# Designing a minibinder against a HicB-like antitoxin

The target is a HicB-like antitoxin, or possibly one domain of it. Its site combines exposed strands, a helix bearing acidic and nonpolar side chains, and adjoining loops.

Target sequence: MNYTATVTREGDMWLAEVPGLPGAHAYARTLSRLREELTDAVILSADLDDDADVGIEFQLDPKSTNQLIIDAFEVARQRVALRDKECQVVRQTAAVAKKLIADGWSVRDAAGALDVTPGRISQLVKQ

Starting binder, with 77 residues and two helices facing the site: MIKFLKKMIKEIADLIFKKMKELSKLEKSGDPGADKEIERVKKKLDRLQKRYDKYKQYLIDFKRKERAKKFKKKDKN

Structure prediction before any mutation:
């Protein structure tokens, strides 16, 4: 399930709420933590399973006119997206590494194919 | 911040009330097959209550800090 959250800045906190979903609000110092807190709130407000895959897209309140806050929000949003993509790639790397080893590839060959160190392959396949 | 926290607290309280009514209906049904759903609802009530308590405490603390700031500012003037 994907939700759009309206974000504002107040003092040292980002504040977020999901329009149309009562109880789905959160605050945090960082967008990363805000996403974590809001995900839990959405699960409770929408009565989702605890393991539900909740997607949250942050949008700055259109009424925000402070250009420094707008710039900070956009940079922070991009940084969170990069971290999410990195996590995704790590999971994909582990999945493919396990398949390569199961197919008979050496650790060194799998490492070369995945552009990681042989030590990293050993870590990923033990997960 | 105070207006936002009051909204959060009110909406969580409404969710708790709704879930308590749901739990009451499940318990009154007497259906032995409802045990898993009863536990699921109890767990969500516990999580909602914890969030309510956290935000209510944060509101109390925030109001104390705001009063302290006004007192210090008044002393300097």
């Amino acid at each position: 399930m994907n939700y759009t959250a309206t974000v504002t800045r107040e003092g040292d906190m980002w504040l977020a709420e999901v329009p149309g979903l009562p109880g789905a609000h959160a605050y945090a110092r960082t967008l990363s933590r805000l996403r974590e807190e809001l995900t839990d709130a959405v699960i409770l407000s929408a009565d989702l399973d605890d393991d539900a895959d909740v997607g949250i897209e942050f949008q700055l309140d259109p009424k925000s006119t402070n250009q420094l806050i707008i710039d900070a929000f956009e940079v922070a949003r991009q940084r969170v997206a990069l971290r999410d993509k990195e996590c995704q790639v790590v999971r994909q790397t582990a999945a493919v590494a396990k398949k390569l080893i199961a197919d008979g590839w050496s650790v060194r060959d799998a490492a070369g194919a995945l552009d990681v160190t042989p030590g990293r392959i050993s870590q990923l396949v033990k997960q | 911040m105070i207006k936002f926290l009051k909204k959060m607290i009110k909406e969580i309280a409404d969710l708790i009330f709704k879930k308590m009514k749901e739990l009451s209906k499940l318990e009154k049904s007497g259906d032995p097959g409802a045990d898993k759903e009863i536990e699921r609802v109890k767990k969500k009530l516990d999580r909602l209550q914890k969030r309510y308590d956290k935000y209510k405490q944060y509101l109390i603390d925030f109001k104390r800090k705001e009063r302290a700031k006004k007192f210090k500012k008044k002393d300097k003037n």

Every structure and outcome here is computed, with no affinity measured. Each round makes substitutions in the parent, the best design so far. Residues belong to the binder unless assigned to the target.

## Round 1

Q: M1 touches target E10, M13 and L15; E11 meets target P22, G23 and H25; Y55 rests on target Y27. What does M1W/E11Q/Y55H do?

A: It is predicted to diminish binding. Q11 keeps its hydrogen bonds and H55 adds one to target Y27, but W1 leaves target E10 and M13, and R51 loses its salt bridge to target E37. The losses may outweigh the gain.

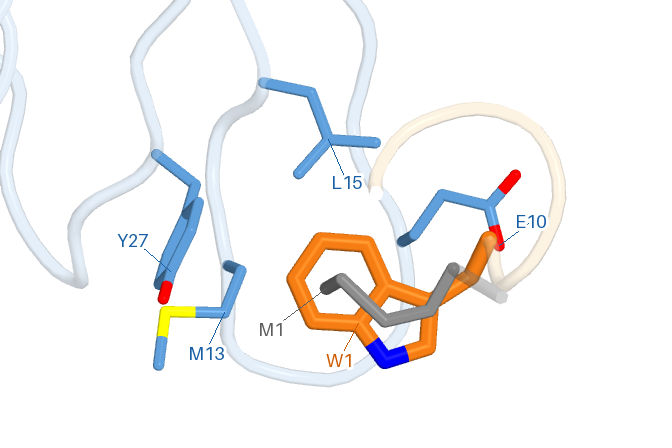
M1W beside target E10, M13, L15 and Y27, with the old side chain gray, the new orange and target residues blue. Only one of the repeated predictions is pictured each time, with dashes for its possible hydrogen bonds; the text counts only contacts that most of the models share.

## Round 2

Q: K10 and K18 make no lasting target contact, while Y58 leans on target Y27. How does K10S/K18G/Y58A fare?

A: The modelled interface improves, and this becomes the parent. A58 only grazes target Y27, which M1 now reaches. Removing the bulky ring may make room, though no substitution is tested alone.

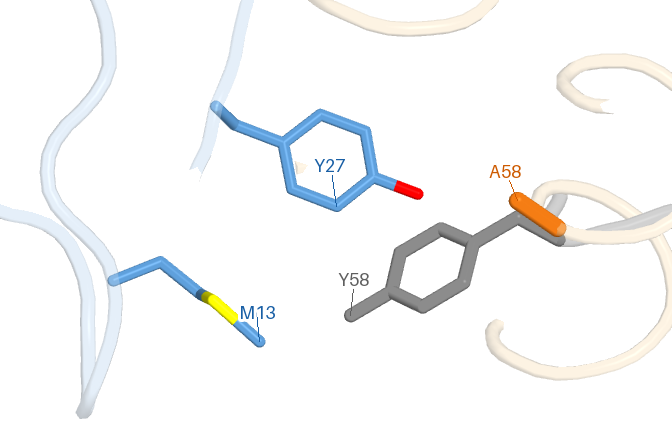
Y58A with target M13 and Y27.

## Round 3

Q: M8 lies against target H25 and Y27, E11 hydrogen-bonds to target G23 and H25, and F62 has no stable partner. What follows from M8F/E11M/F62M?

A: The modelled interaction gets weaker. M11 cannot make glutamate's hydrogen bonds. F8 settles on target H25 and A26 while F4 loses both, along with target Y27, suggesting that the two rings compete.

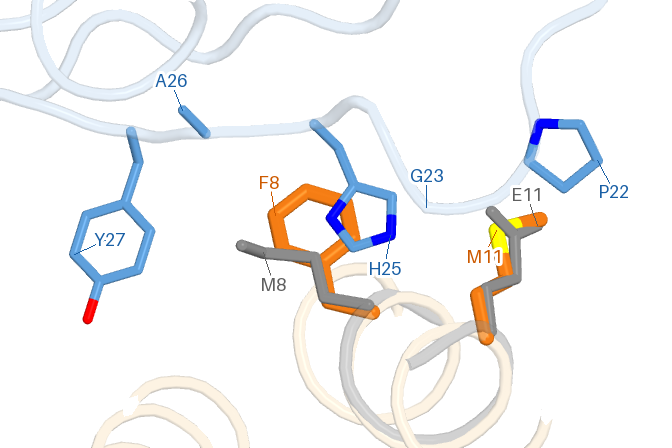
E11M and M8F with target P22, G23, H25, A26 and Y27.

## Round 4

Q: On helix 2, K43 brushes target D50, R47 pairs with target D40 and D50, and R51 contacts target H25, D40, A41 and L44. What about K43L/R47F/R51M?

A: The modelled interface deteriorates sharply, and the binder cannot be placed reliably. Removing positive charges opposite an acidic surface is a likely cause.

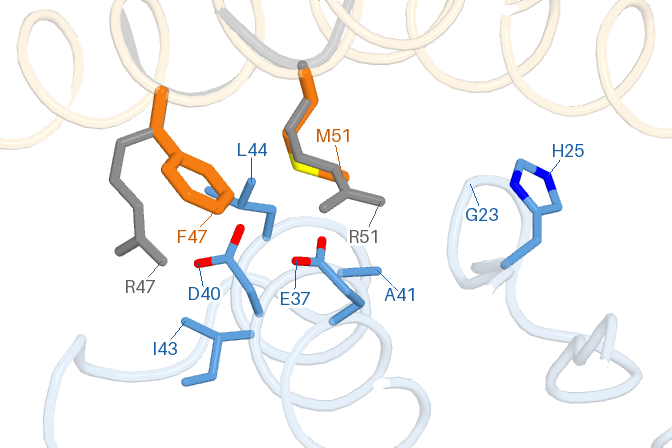
R51M and R47F, overlaid on the parent's pose, near target E37, D40 and L44.

## Round 5

Q: E11 hydrogen-bonds to target G23 and H25, L15 touches target S45, and R40 pairs with target D47. How does E11M/L15Y/R40K compare?

A: It is predicted to diminish binding greatly. Y15 bonds to the backbone of target P22 and S45, but M11 offers only packing, K40 disengages, and R51 loses its bridge to target D40. The lost polar contacts probably dominate.

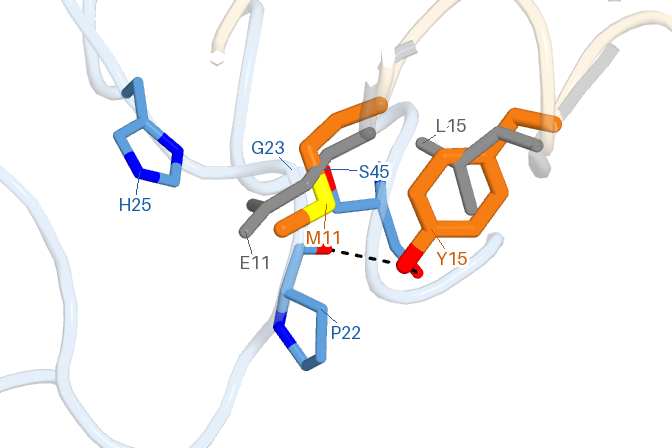
E11M and L15Y with target P22, G23, H25 and S45.

## Round 6

Q: K7 pairs with target E17, R51 spans target H25, D40, A41 and L44, and A58 skims target Y27. What comes of K7Y/R51N/A58L?

A: The modelled interaction gets much weaker. Y7 meets target H25 and L58 meets target Y27, but N51 holds only a hydrogen bond to target D40. Asparagine seems too short to link the target's strand and helix.

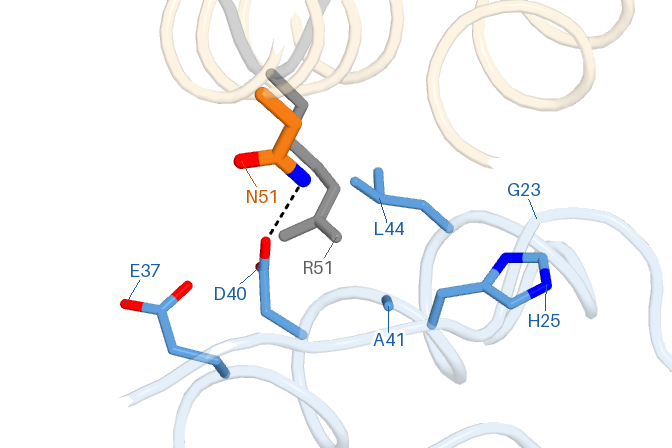
R51N with target H25, D40, A41 and L44.

## Round 7

Q: M8 covers target H25 and Y27, while R47 and R51 both engage target D40 and L44. What is the effect of M8A/R47G/R51A?

A: The modelled interface deteriorates severely. The binder shifts, and none of the new residues holds a contact. Losing both arginines plausibly frees helix 2; the share due to M8A is unclear.

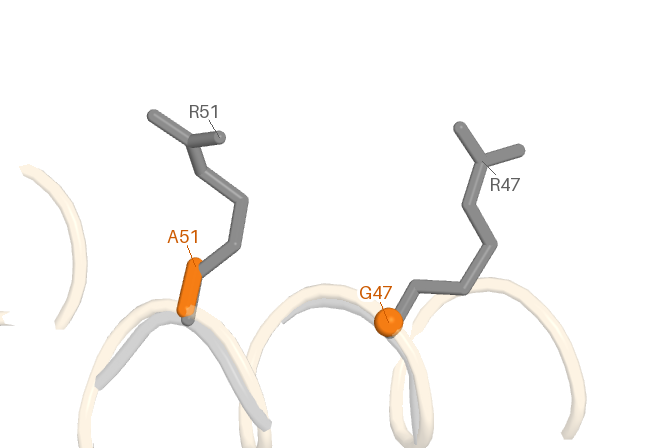
R51A and R47G, with the parent overlaid on the new pose and no target residue close enough to draw.

## Round 8

Q: R40 and K44 form salt bridges with target D47, K44 also with target D50, and R51 with target D40. How does R40H/K44L/R51A perform?

A: The modelled interaction weakens. H40 and L44 still touch target D47, without salt bridges, and A51 touches nothing consistently. Lost charge and lost reach at position 51 may both contribute.

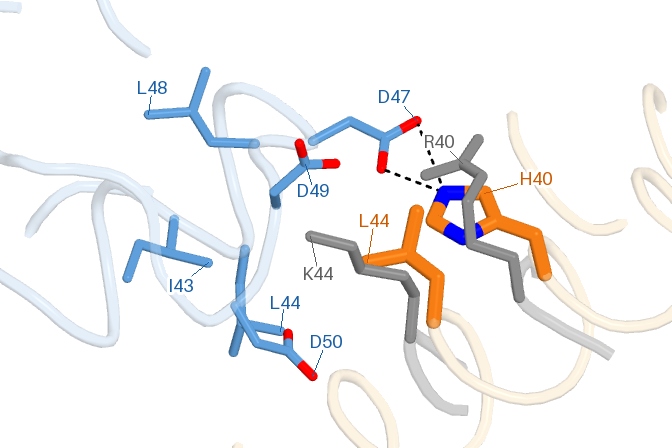
K44L and R40H with target L44, D47 and D50.

## Round 9

Q: On helix 1, L5 contacts target Y27, M8 target H25 and Y27, and L15 target S45. What happens with L5M/M8R/L15I?

A: The set is predicted to diminish binding substantially. M5 and I15 keep their partners. R8 bonds to the backbone of target H25 but leaves target Y27, and E11 stops packing against target H25. A long, charged residue may suit this aromatic patch poorly.

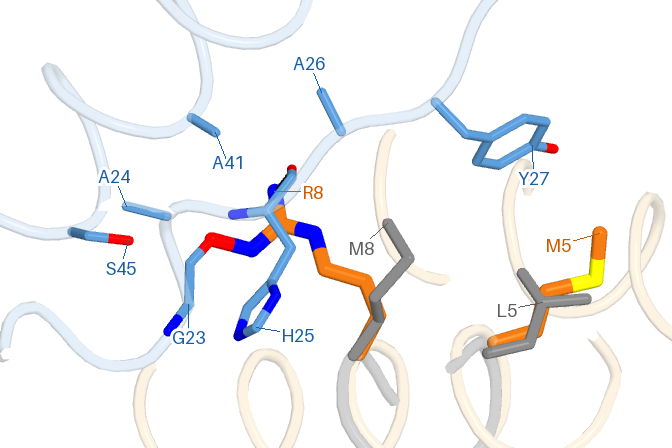
M8R and L5M with target H25, A26 and Y27.

## Round 10

Q: E11 bonds to target G23 and H25, while K19 and K44 pair with target D47. Where does E11H/K19N/K44F lead?

A: To a much weaker modelled interaction. H11 loses the bond to target G23, N19 disengages, and F44 lies against target L44 and D47. That packing apparently cannot offset the combined polar losses.

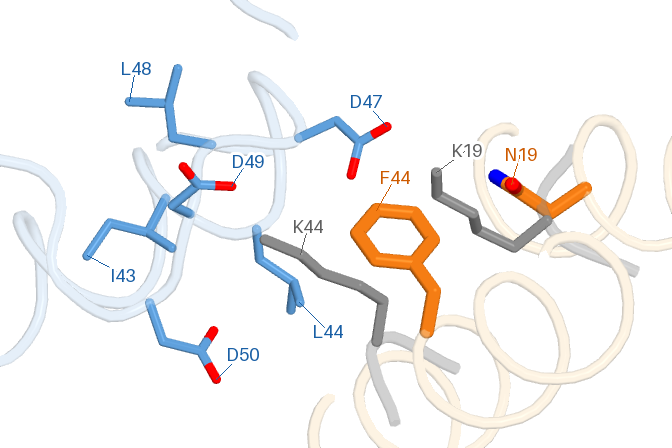
K44F and K19N with target L44, D47 and D50.

## Round 11

Q: M1 contacts target E10, M13, L15 and Y27; R40 pairs with target D47, and R47 with target D40 and D50. What does M1H/R40H/R47S do?

A: The modelled interface deteriorates greatly, leaving no dependable arrangement to inspect. Removing arginines from the acidic patch may be responsible, although M1H could contribute.

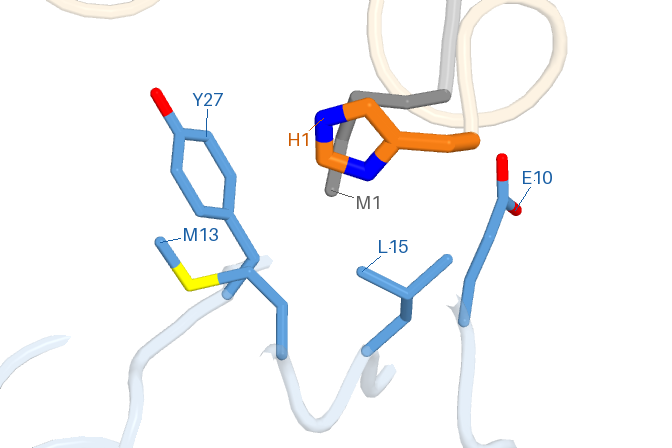
M1H, overlaid on the parent's pose, near target E10, M13, L15 and Y27.

## Round 12

Q: M8 touches target H25 and Y27, K44 pairs with target D47 and D50, and Y55 meets target Y27. How does M8A/K44L/Y55F fare?

A: It is predicted to boost binding and becomes the parent. A8 touches target H25, binder L44 meets target L44, and F55 covers target H25 and Y27. R51 gains a bond to the backbone of target G23. A smaller residue 8 may let helix 2 settle against the strand. M8A and K44L each appeared in a losing set that also removed R51, so context probably matters.

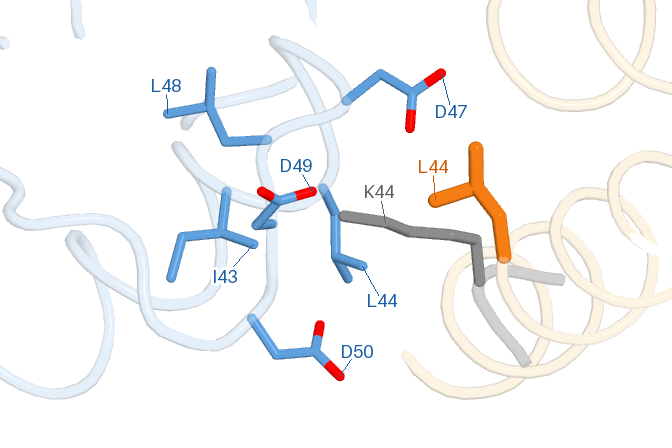
K44L with target L44, D47 and D50.

## Round 13

Q: D35, E37 and K43, on binder helix 2, have no persistent target partners. What results from D35A/E37R/K43R?

A: Predicted binding is essentially unchanged, so the parent stays. R37 forms a salt bridge with target D47, and R40 adds one with target D50. The contacts do not explain why no benefit follows.

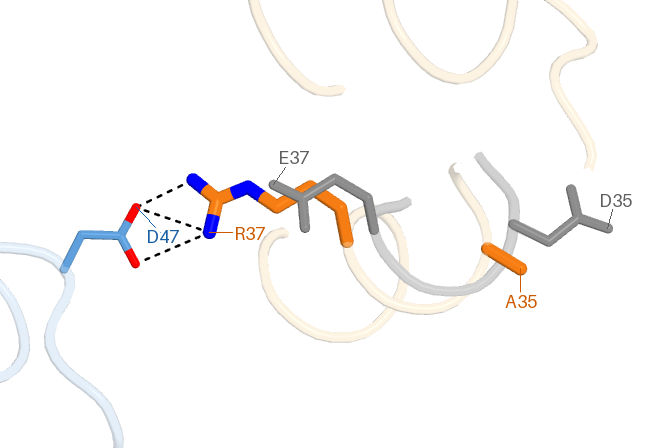
E37R and D35A with target D47.

## Round 14

Q: F4 spreads across target L15, A16, H25, A26 and Y27; L5 touches target Y27; binder L15 meets target S45. What about F4I/L5I/L15M?

A: The modelled interaction gets far weaker. M15 keeps its partner, but I4 retains only target L15, which I5 scarcely reaches. Isoleucine probably cannot cover the strands as a broad ring does.

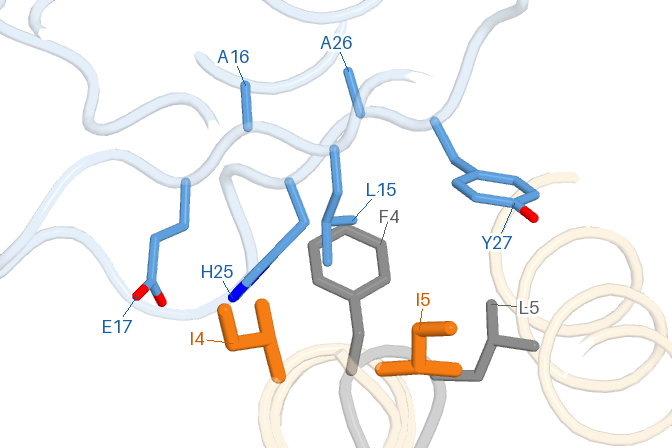
F4I and L5I with target L15, A16, H25, A26 and Y27.

## Round 15

Q: E11 contacts target P22 and G23; binder L44 and R47 rest on target L44, with R47 also bridging to target D50. How does E11Q/L44Y/R47Y compare?

A: The modelled interface deteriorates drastically, and the binder's position becomes uncertain. Tyrosine cannot replace the salt bridge, and the added rings may crowd the target helix.

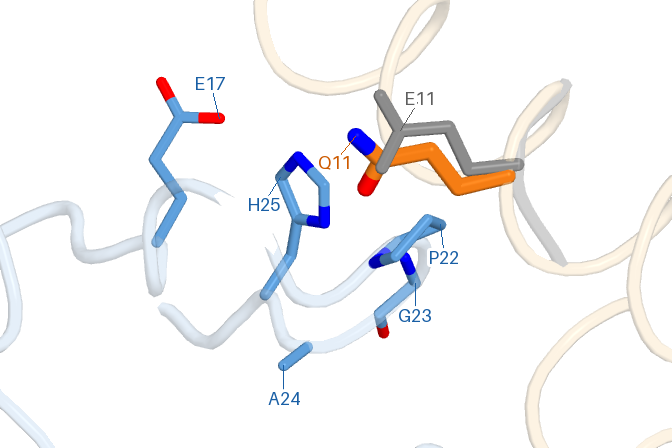
E11Q, overlaid on the parent's pose, near target P22, G23 and H25.

## Round 16

Q: L5 and F55 contact target Y27, A58 grazes it, and F55 also reaches target H25. What follows from L5A/F55L/A58R?

A: These substitutions are predicted to diminish binding. R58 lies against target Y27, but A5 loses contact, L55 hardly reaches that ring, and R51 releases target G23. Thinner packing around the target's rings is a plausible reason.

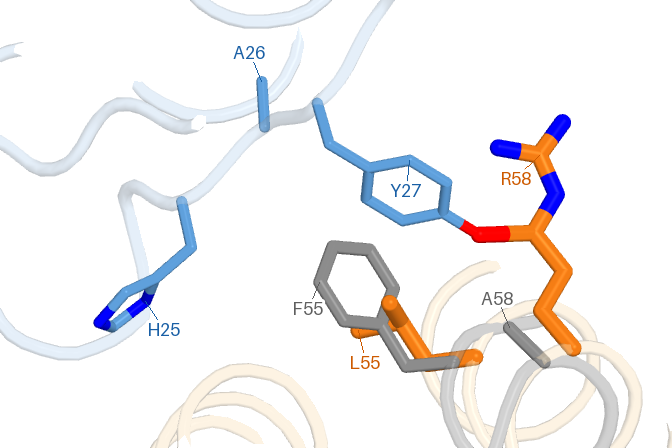
F55L and A58R with target H25, A26 and Y27.

## Round 17

Q: A8 sits against target H25, R47 contacts target L44 and D50, and K54 pairs with target E37. What comes of A8K/R47K/K54R?

A: The modelled interaction weakens greatly, with no trustworthy placement. Positions 47 and 54 keep their charge, so side-chain shape may matter there, or K8 may fit poorly, as suspected for R8.

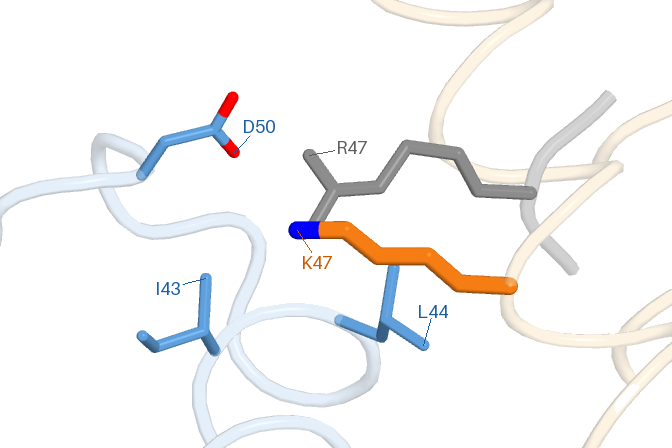
R47K with target I43, L44 and D50.

## Round 18

Q: Binder L44, R47 and R51 all touch target L44; R47 also pairs with target D50, and R51 bonds to target G23 and H25. What does L44K/R47G/R51Q do?

A: It is predicted to diminish binding severely, and no reliable complex emerges. Earlier parents tolerate K44, so the missing arginines are the likelier cause.

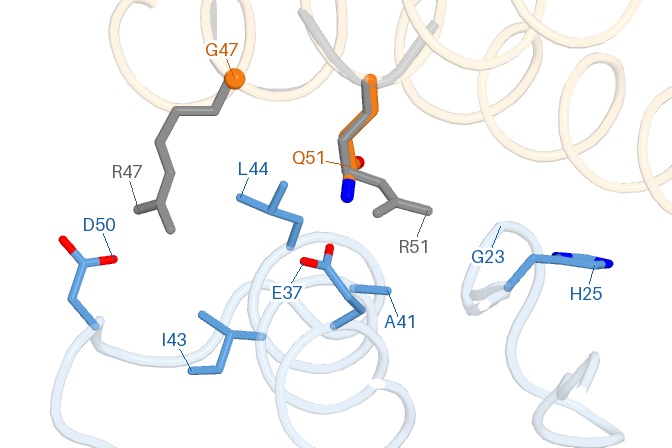
R51Q and R47G, overlaid on the parent's pose, near target G23, H25, L44 and D50.

## What this target wants

The best design comes from round 12 and carries K10S/K18G/Y58A plus M8A/K44L/Y55F. Its interface is confidently modelled, and its predicted binding is stronger than the starting design's.

Final sequence: MIKFLKKAISEIADLIFGKMKELSKLEKSGDPGADKEIERVKKLLDRLQKRYDKFKQALIDFKRKERAKKFKKKDKN

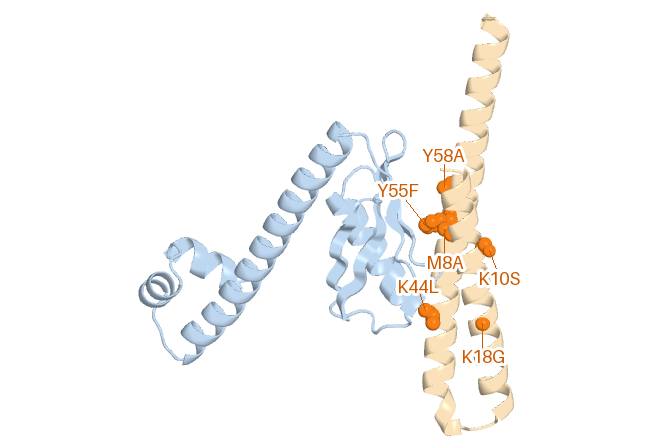
The final complex, with the target pale blue, the binder pale orange and side chains that differ from the start as orange spheres.

Over the target's strands, the predictions favor nonpolar coverage: aromatic F4 and F55 against target H25 and Y27, M1 and L5 alongside, and a small A8 when combined with L44 and F55. Nearby, K7 pairs with target E17, and E11 bonds to the backbone of target G23.

Along the target's helix, they favor arginine at 47 and 51; every set replacing either fares worse. R47 reaches target D50, while R51 links target A41 and L44 to the backbone of target G23 and H25. Binder leucines 44 and 48 pack against target L44, and binder L15 against target S45. Positive side chains line the edge, with K19 and R40 at target D47 and K54 at target E37.

The predictions disfavor sets that remove those central arginines, replace E11, trade the rings at 4 or 55 for aliphatic side chains, or put a ring or positive charge at 8. Extra salt bridges near target D47 bring no clear gain. Because the substitutions always come in groups, each single-position preference remains an inference.